# Mutating a minibinder against an immunoglobulin domain-containing protein

A loop tyrosine, able to offer both an aromatic surface and a hydrogen bond, marks this site on an immunoglobulin domain-containing protein from Muraenolepis orangiensis. Nearby strands mix hydrophobic and charged side chains. The binder is a helical miniprotein of 88 residues. All structures here are modelled, so every effect on binding is a prediction rather than a measurement.

Target sequence: MAPRGAHSVMALVGDDVTLSYDTKQLTDISEETVEWFRMDLKPDRVHLHEDHRTFYKQQNPAYRGRTVLSEEDLERGIISLRLSHVRLADEGNYICLFSPVYNQYTVQLLVANRKSLNVQQ

Starting binder sequence: PLKTPEEREAFAEEVEKKAAALDKEFRAADPDDEAKLKEILQRLVELQKEVSRKLALAPELRREMKKAVHIVIRKVFKQLILIDQAKQ

A model of the two together, with the target as the first chain:
């Protein structure tokens, strides 16, 4: 269930944000498969890492050039997806699949306009 | 790990056949049968682990086979997510 055990991360439009998960069960996962996707998109792929490489085929065009997975963190068993120049449309539930165990991990990204936050005081 | 190119090639053919068979089982399964889908997923995951171990000495072939298995894994996994969402 995405809301239970899921983490929420807040970002402001224009900022960079990192979606992170410490697997704790693996040490070096840079050889593994790590995929981030959103069920509400077509195509649904946000980022694919496979065996030390990023593959851009079938990535949703909205994310082109804006996603980086930290190789250094993968070597320590931490999945860290950096999303650059966040947009309102980036708000949503991000699902991470990773080998070898293929456990589900979900992060909810909440996006706010800087102006809206100032008014809400 | 498999040490000869002949052994690795034979195993890769086996992987492709097994992944295709599991995809066929998935497509034939009741899409709401959570237990069956979890069984299929577990068999795919074990196949993925076998690829990683046996093709350790051939990284390009390993990547190809892992990709072939992953395609099926993501199909099954997405259906399990849909089942989970329907419980809400």
């Amino acid at each position: 269930m995405a809301p239970r055990g899921a983490h929420s991360v807040m970002a402001l439009v224009g900022d960079d944000v990192t979606l992170s998960y410490d697997t704790k069960q693996l040490t070096d996962i840079s050889e593994e498969t790590v995929e981030w996707f959103r069920m509400d998109l077509k195509p649904d792929r946000v980022h694919l890492h496979e065996d030390h490489r990023t593959f851009y085929k079938q990535q949703n065009p909205a994310y082109r050039g804006r996603t980086v997975l930290s190789e250094e963190d993968l070597e320590r068993g931490i999945i860290s997806l950096r999303l650059s120049h966040v947009r309102l449309a980036d708000e949503g539930n991000y699902i991470c699949l990773f080998s070898p165990v293929y456990n589900q991990y979900t992060v909810q990204l909440l996006v706010a306009n800087r102006k809206s936050l100032n008014v809400q005081q | 790990p498999l040490k000869t190119p002949e052994e690795r090639e034979a195993f890769a053919e086996e992987v492709e056949k097994k992944a295709a068979a599991l995809d066929k089982e998935f497509r034939a399964a009741d899409p709401d049968d959570e237990a069956k889908l979890k069984e299929i997923l577990q068999r795919l995951v074990e196949l993925q682990k076998e690829v990683s171990r046996k093709l350790a000495l051939a990284p390009e072939l390993r990547r190809e086979m892992k990709k072939a298995v992953h395609i099926v894994i993501r199909k099954v996994f997405k259906q399990l997510i849909l089942i989970d969402q329907a419980k809400q």

Binder helix 2 meets that tyrosine, Y102, and its neighbour P100. Helix 3 runs from the target's charged D51 and R53, past E35, to a hydrophobic patch of F37, M39, I95 and L97. Each candidate is compared with the parent sequence, meaning the best design so far.

1. K to M at position 49 leaves computed binding about the same. The helix 2 lysine rests against target P100, whereas methionine only grazes it, which suggests that this contact contributes little. The parent sequence keeps K49.

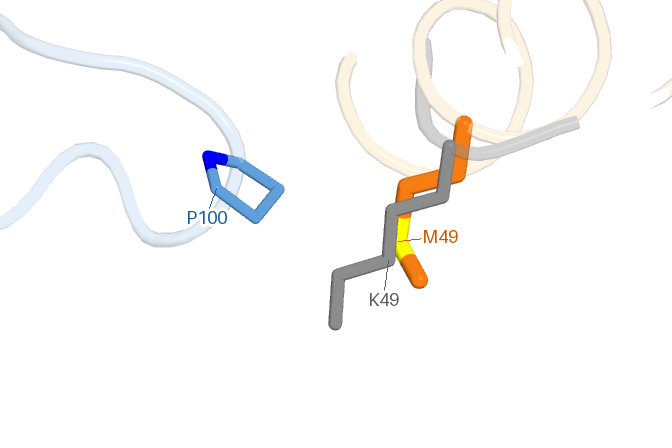
K to M at position 49 beside target P100, with the old side chain gray, the new one orange and the target blue. The close-ups each come from a single predicted structure, whose polar contacts are dashed; some don't hold up in repeat predictions, and the text doesn't count them.

2. Q to F at position 88 brings no clear predicted change. Glutamine at the binder's tip has no lasting partner, while phenylalanine lies against target R4. Hydrogen bonds also appear between helix 3 and target E50 and D51, but the additions give no net advantage, and Q88 stays.

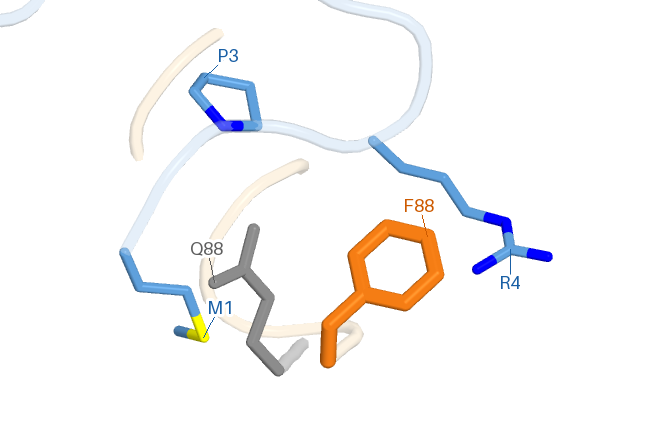
Q to F at position 88, with target M1, P3 and R4.

3. H to K at position 70 gives a predicted loss. This helix 3 histidine sits against target T33 and Y102 and hydrogen bonds to E35 and Y102. Lysine trades these contacts for a salt bridge to E35 and brings its charge near the target's positive R45, while other helix 3 contacts fall away. A compact polar ring probably suits this spot better, and H70 is retained.

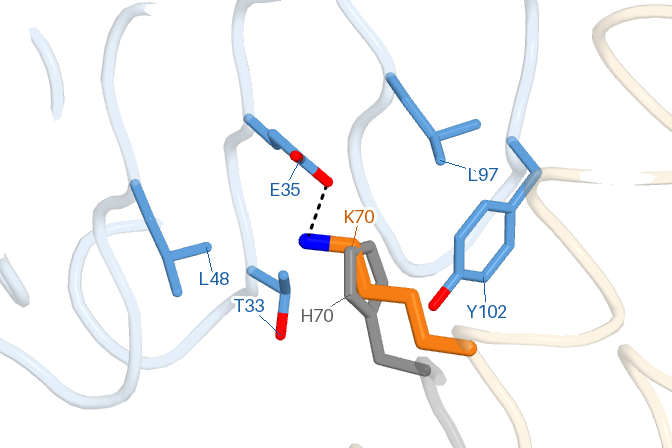
H to K at position 70, with target T33, E35 and Y102.

4. I to L at position 81 is predicted to be neutral. Late in helix 3, leucine covers target F37, M39 and I95 as isoleucine does, and also reaches Q104. The similar hydrophobic side chains appear interchangeable, and the parent sequence stands.

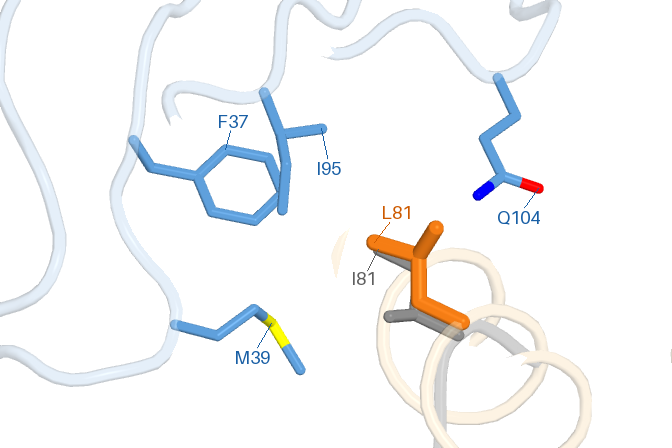
I to L at position 81, with target F37, M39, I95 and Q104.

5. With K to H at position 66, computed binding holds level. The helix 3 lysine hydrogen bonds to the backbone of target E31 and pairs with E32. Histidine instead touches and hydrogen bonds to target E50, perhaps an even exchange. The mutation is not carried forward.

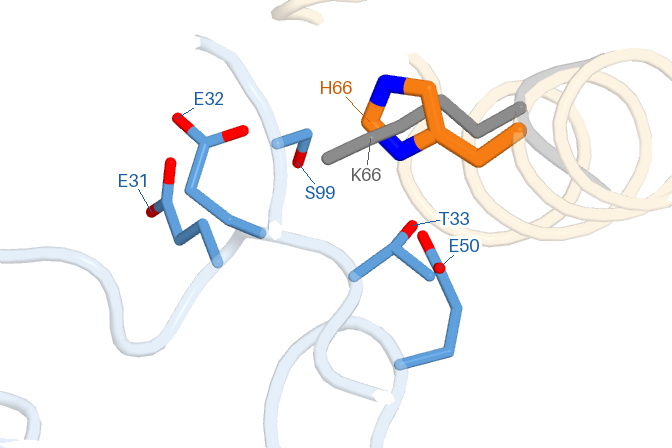
K to H at position 66, with target E31, E32 and E50.

6. R to K at position 74 produces a large predicted gain. From the middle of helix 3, both residues form salt bridges with target E35 and D44, and both lie near R45. Lysine, however, also nestles against target E35, F37 and L97. Its slimmer end may fit where arginine's broad guanidinium group cannot, adding close packing without giving up the charge. This candidate becomes the parent sequence.

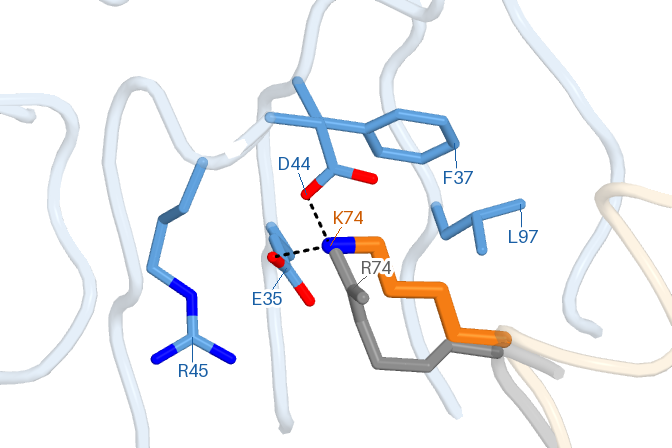
R to K at position 74, with target E35, F37, D44, R45 and L97.

7. L to Y at position 41 is expected to make a stronger binder. Leucine on helix 2 has no stable contact, but tyrosine reaches target L97 and Y102 and hydrogen bonds to the backbone of S99. Its neighbours adjust: binder K38 meets target Y102, while V45 and Q48 leave that residue for P100 and S99, respectively. The longer, hydroxyl-tipped side chain plausibly anchors helix 2 to this loop. Y41 joins K74 in the parent sequence.

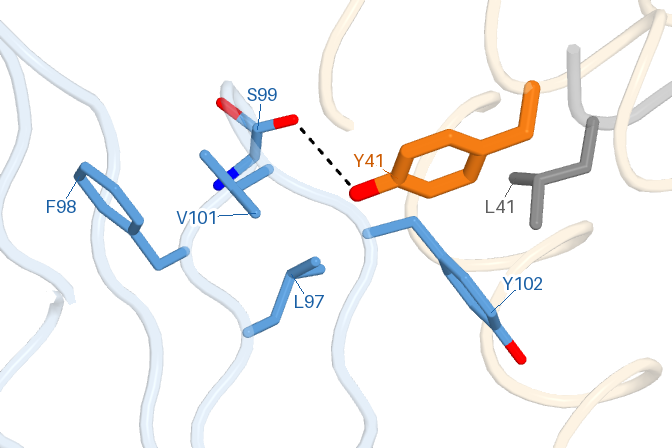
L to Y at position 41, with target L97, S99 and Y102.

8. On changing F to V at position 77, computed binding goes down. The helix 3 phenylalanine spans target F37, I95, L97, Y102, N103 and Q104, of which valine reaches only L97. The binder also shifts on the target, and its Y41 hydrogen bonds to the backbone of target Y102 instead of S99. Valine seems too small to fill the space, so F77 stays.

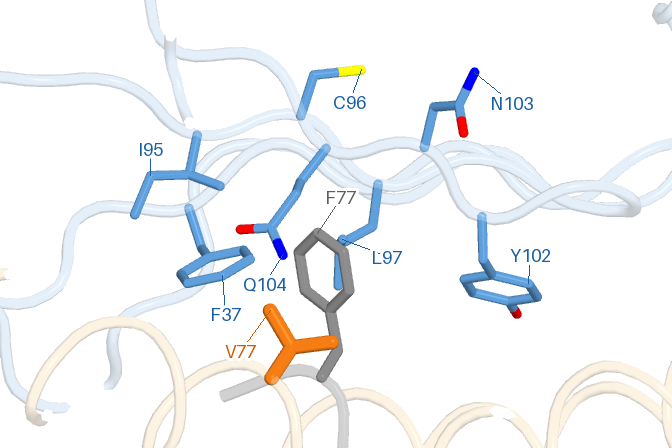
F to V at position 77, with target F37, I95, L97 and Y102.

9. F to D at position 77 gives a predicted loss. Aspartate touches target L97 and Q104 and hydrogen bonds to the latter, while binder D84 loses its own bond to Q104. Like valine, it gives up most of the ring's contacts, and a charge beside hydrophobic residues may add to the cost. The parent sequence is unchanged.

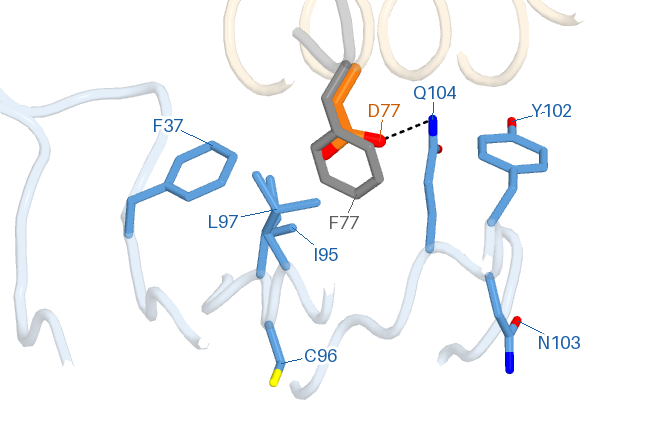
F to D at position 77, with target F37, I95, L97 and Q104.

10. I to V at position 81 makes little difference to computed binding. The shorter valine loses target F37 but still meets M39, I95 and Q104. Binder K74, F77 and K78 also touch F37, which may make that contact dispensable. I81 remains.

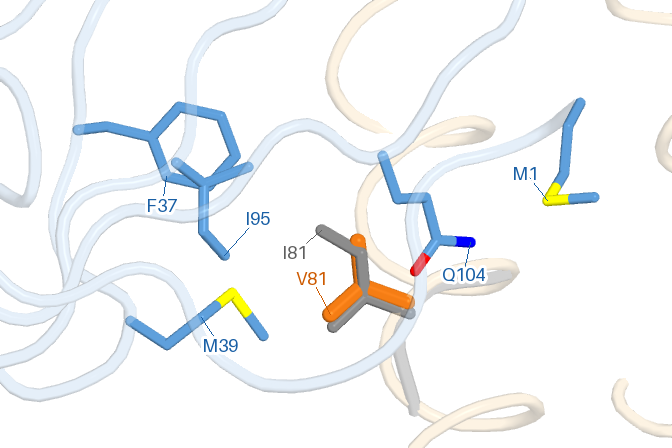
I to V at position 81, with target F37, M39, I95 and Q104.

11. Q to V at position 88 yields neither a predicted gain nor a loss. In this parent sequence, glutamine merely brushes target M1 and A2, and valine finds no consistent partner. The binder's tip appears peripheral, and the mutation is set aside.

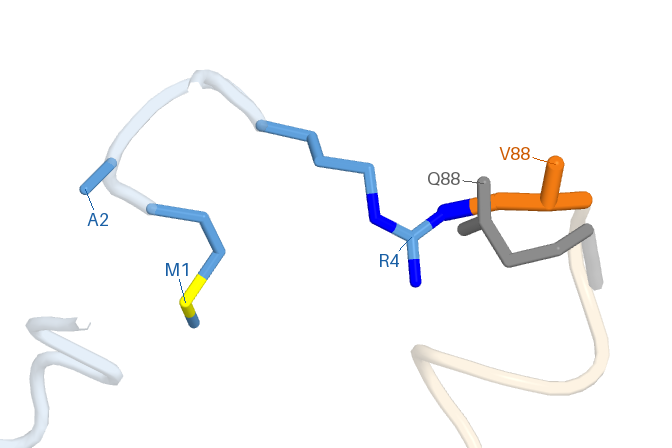
Q to V at position 88, with target M1, A2 and R4.

12. The candidate with I to M at position 81 is expected to bind about as well as the parent sequence. Methionine keeps target I95 and Q104 but leaves F37 and M39. New hydrogen bonds to target Y102, from binder D84 and the backbone at positions 80 and 81, may compensate. Isoleucine is kept.

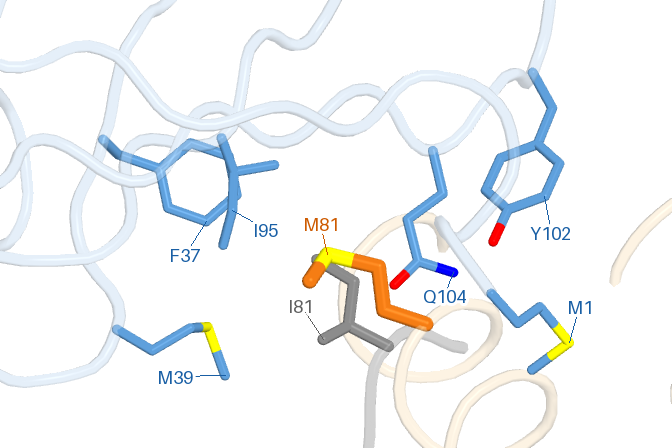
I to M at position 81, with target I95, Y102 and Q104.

13. K to G at position 78 is expected to make a weaker binder. Lysine lays its hydrocarbon stem across target F37 and M39 and forms a salt bridge with D44. Glycine retains only a faint contact with M39. The lost interactions probably explain the result, although glycine may also destabilize helix 3. K78 is retained.

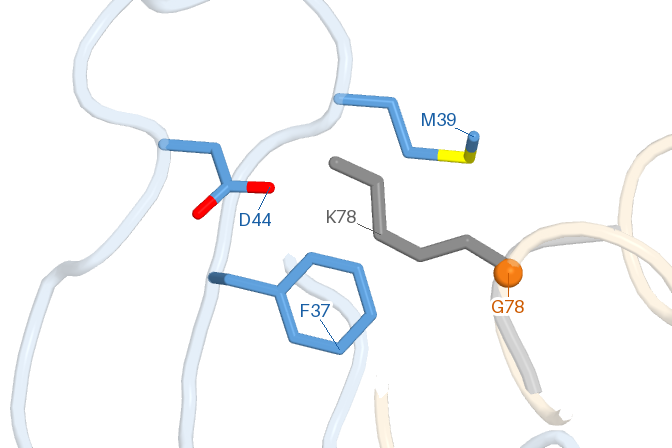
K to G at position 78, with target F37, M39 and D44.

14. After I to H at position 81, computed binding is essentially unchanged. Histidine lies against target M39, I95 and Q104 and hydrogen bonds to Q104, while binder L80 and D84 lose their bonds to that residue. A polar ring seems tolerated here, but it is not adopted.

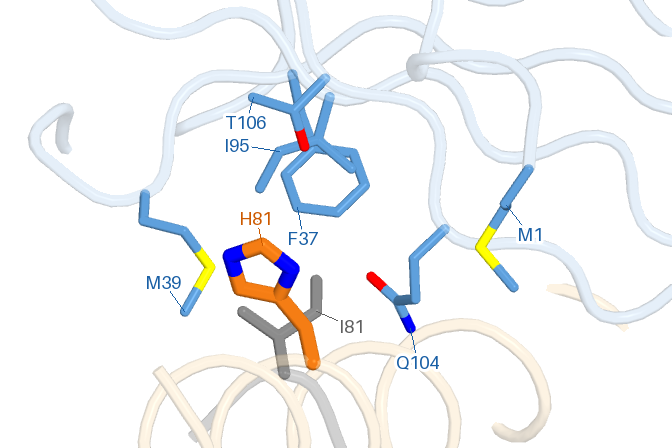
I to H at position 81, with target M39, I95 and Q104.

15. E to D at position 60 has no appreciable predicted effect. Glutamate, early in helix 3, forms a salt bridge with target R53 that the shorter aspartate does not maintain. This pairing at the edge of the interface may be worth little. The parent sequence keeps E60.

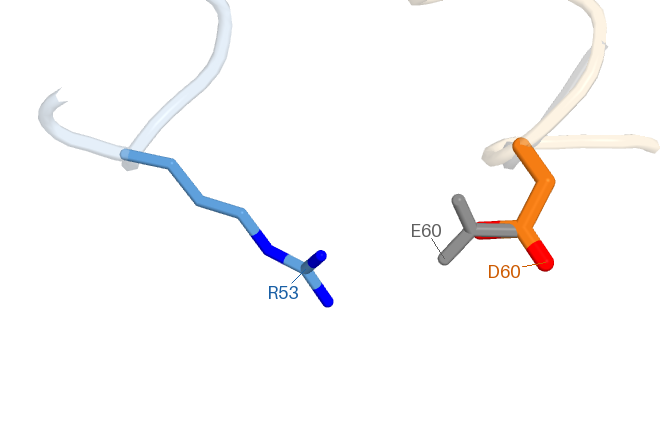
E to D at position 60, with target R53.

16. I to S at position 81 leaves computed binding roughly where it is. Serine keeps target Q104 but gives up F37, M39 and I95. As with methionine, hydrogen bonds to target Y102 appear and may offset the lost packing. Position 81 apparently need not be hydrophobic, though I81 stays.

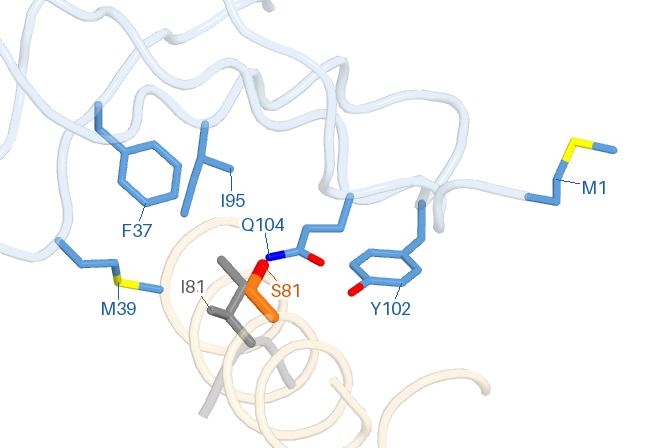
I to S at position 81, with target F37, M39, I95, Y102 and Q104.

17. E to K at position 60 is predicted to be neutral. Reversing the charge removes the salt bridge to target R53, and lysine settles on no other partner. This agrees with the aspartate result in suggesting that the bridge is dispensable. The parent sequence stands.

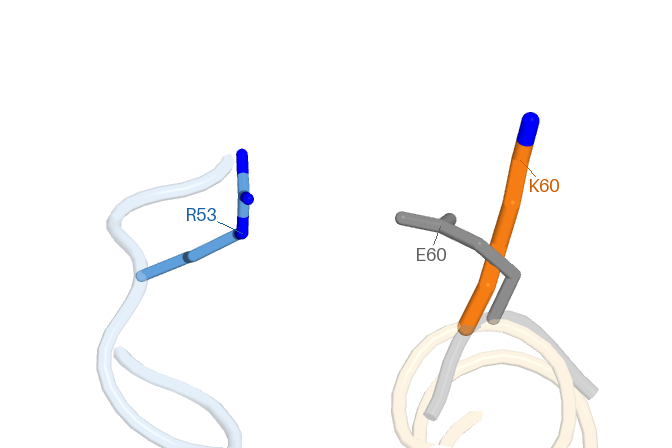
E to K at position 60, with target R53.

The best design overall is candidate 7, which carries R to K at position 74 and L to Y at position 41. It shows a large predicted gain over the start, and its interface is modelled with confidence.

Final binder sequence: PLKTPEEREAFAEEVEKKAAALDKEFRAADPDDEAKLKEIYQRLVELQKEVSRKLALAPELRREMKKAVHIVIKKVFKQLILIDQAKQ

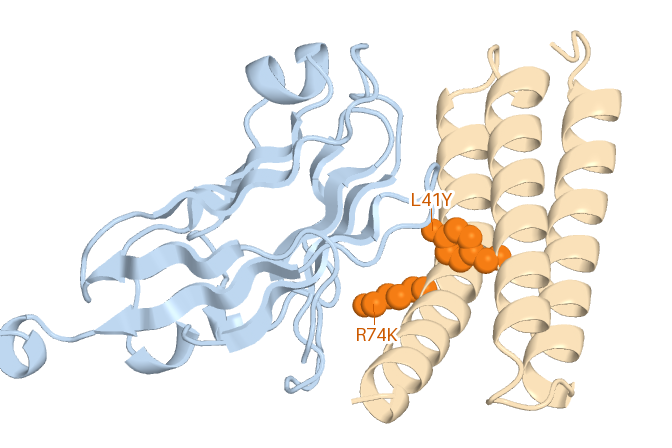
The final complex, with the target pale blue, the binder pale orange and the changed side chains, Y41 and K74, as orange spheres.

For this target, the predictions favor an interface built on binder positions 70, 74, 77 and 78 of helix 3, supported by position 41 of helix 2. Position 70 suits a histidine that touches target T33 and hydrogen bonds to E35. Positions 74 and 78 suit lysines, whose stems cover target F37 while their charges meet D44 and, for K74, E35. Position 77 calls for a large aromatic ring across target F37, I95 and L97, and position 41 for a tyrosine that reaches target Y102 and the backbone of S99.

The predictions disfavor lysine at 70, arginine at 74, small or acidic residues at 77 and glycine at 78. Binder positions 49, 60, 66, 81 and 88 accept the mutations tried with little computed change, so an added contact alone is no sign of a predicted gain. The models respond most to side chains that fit closely at the centre of the site.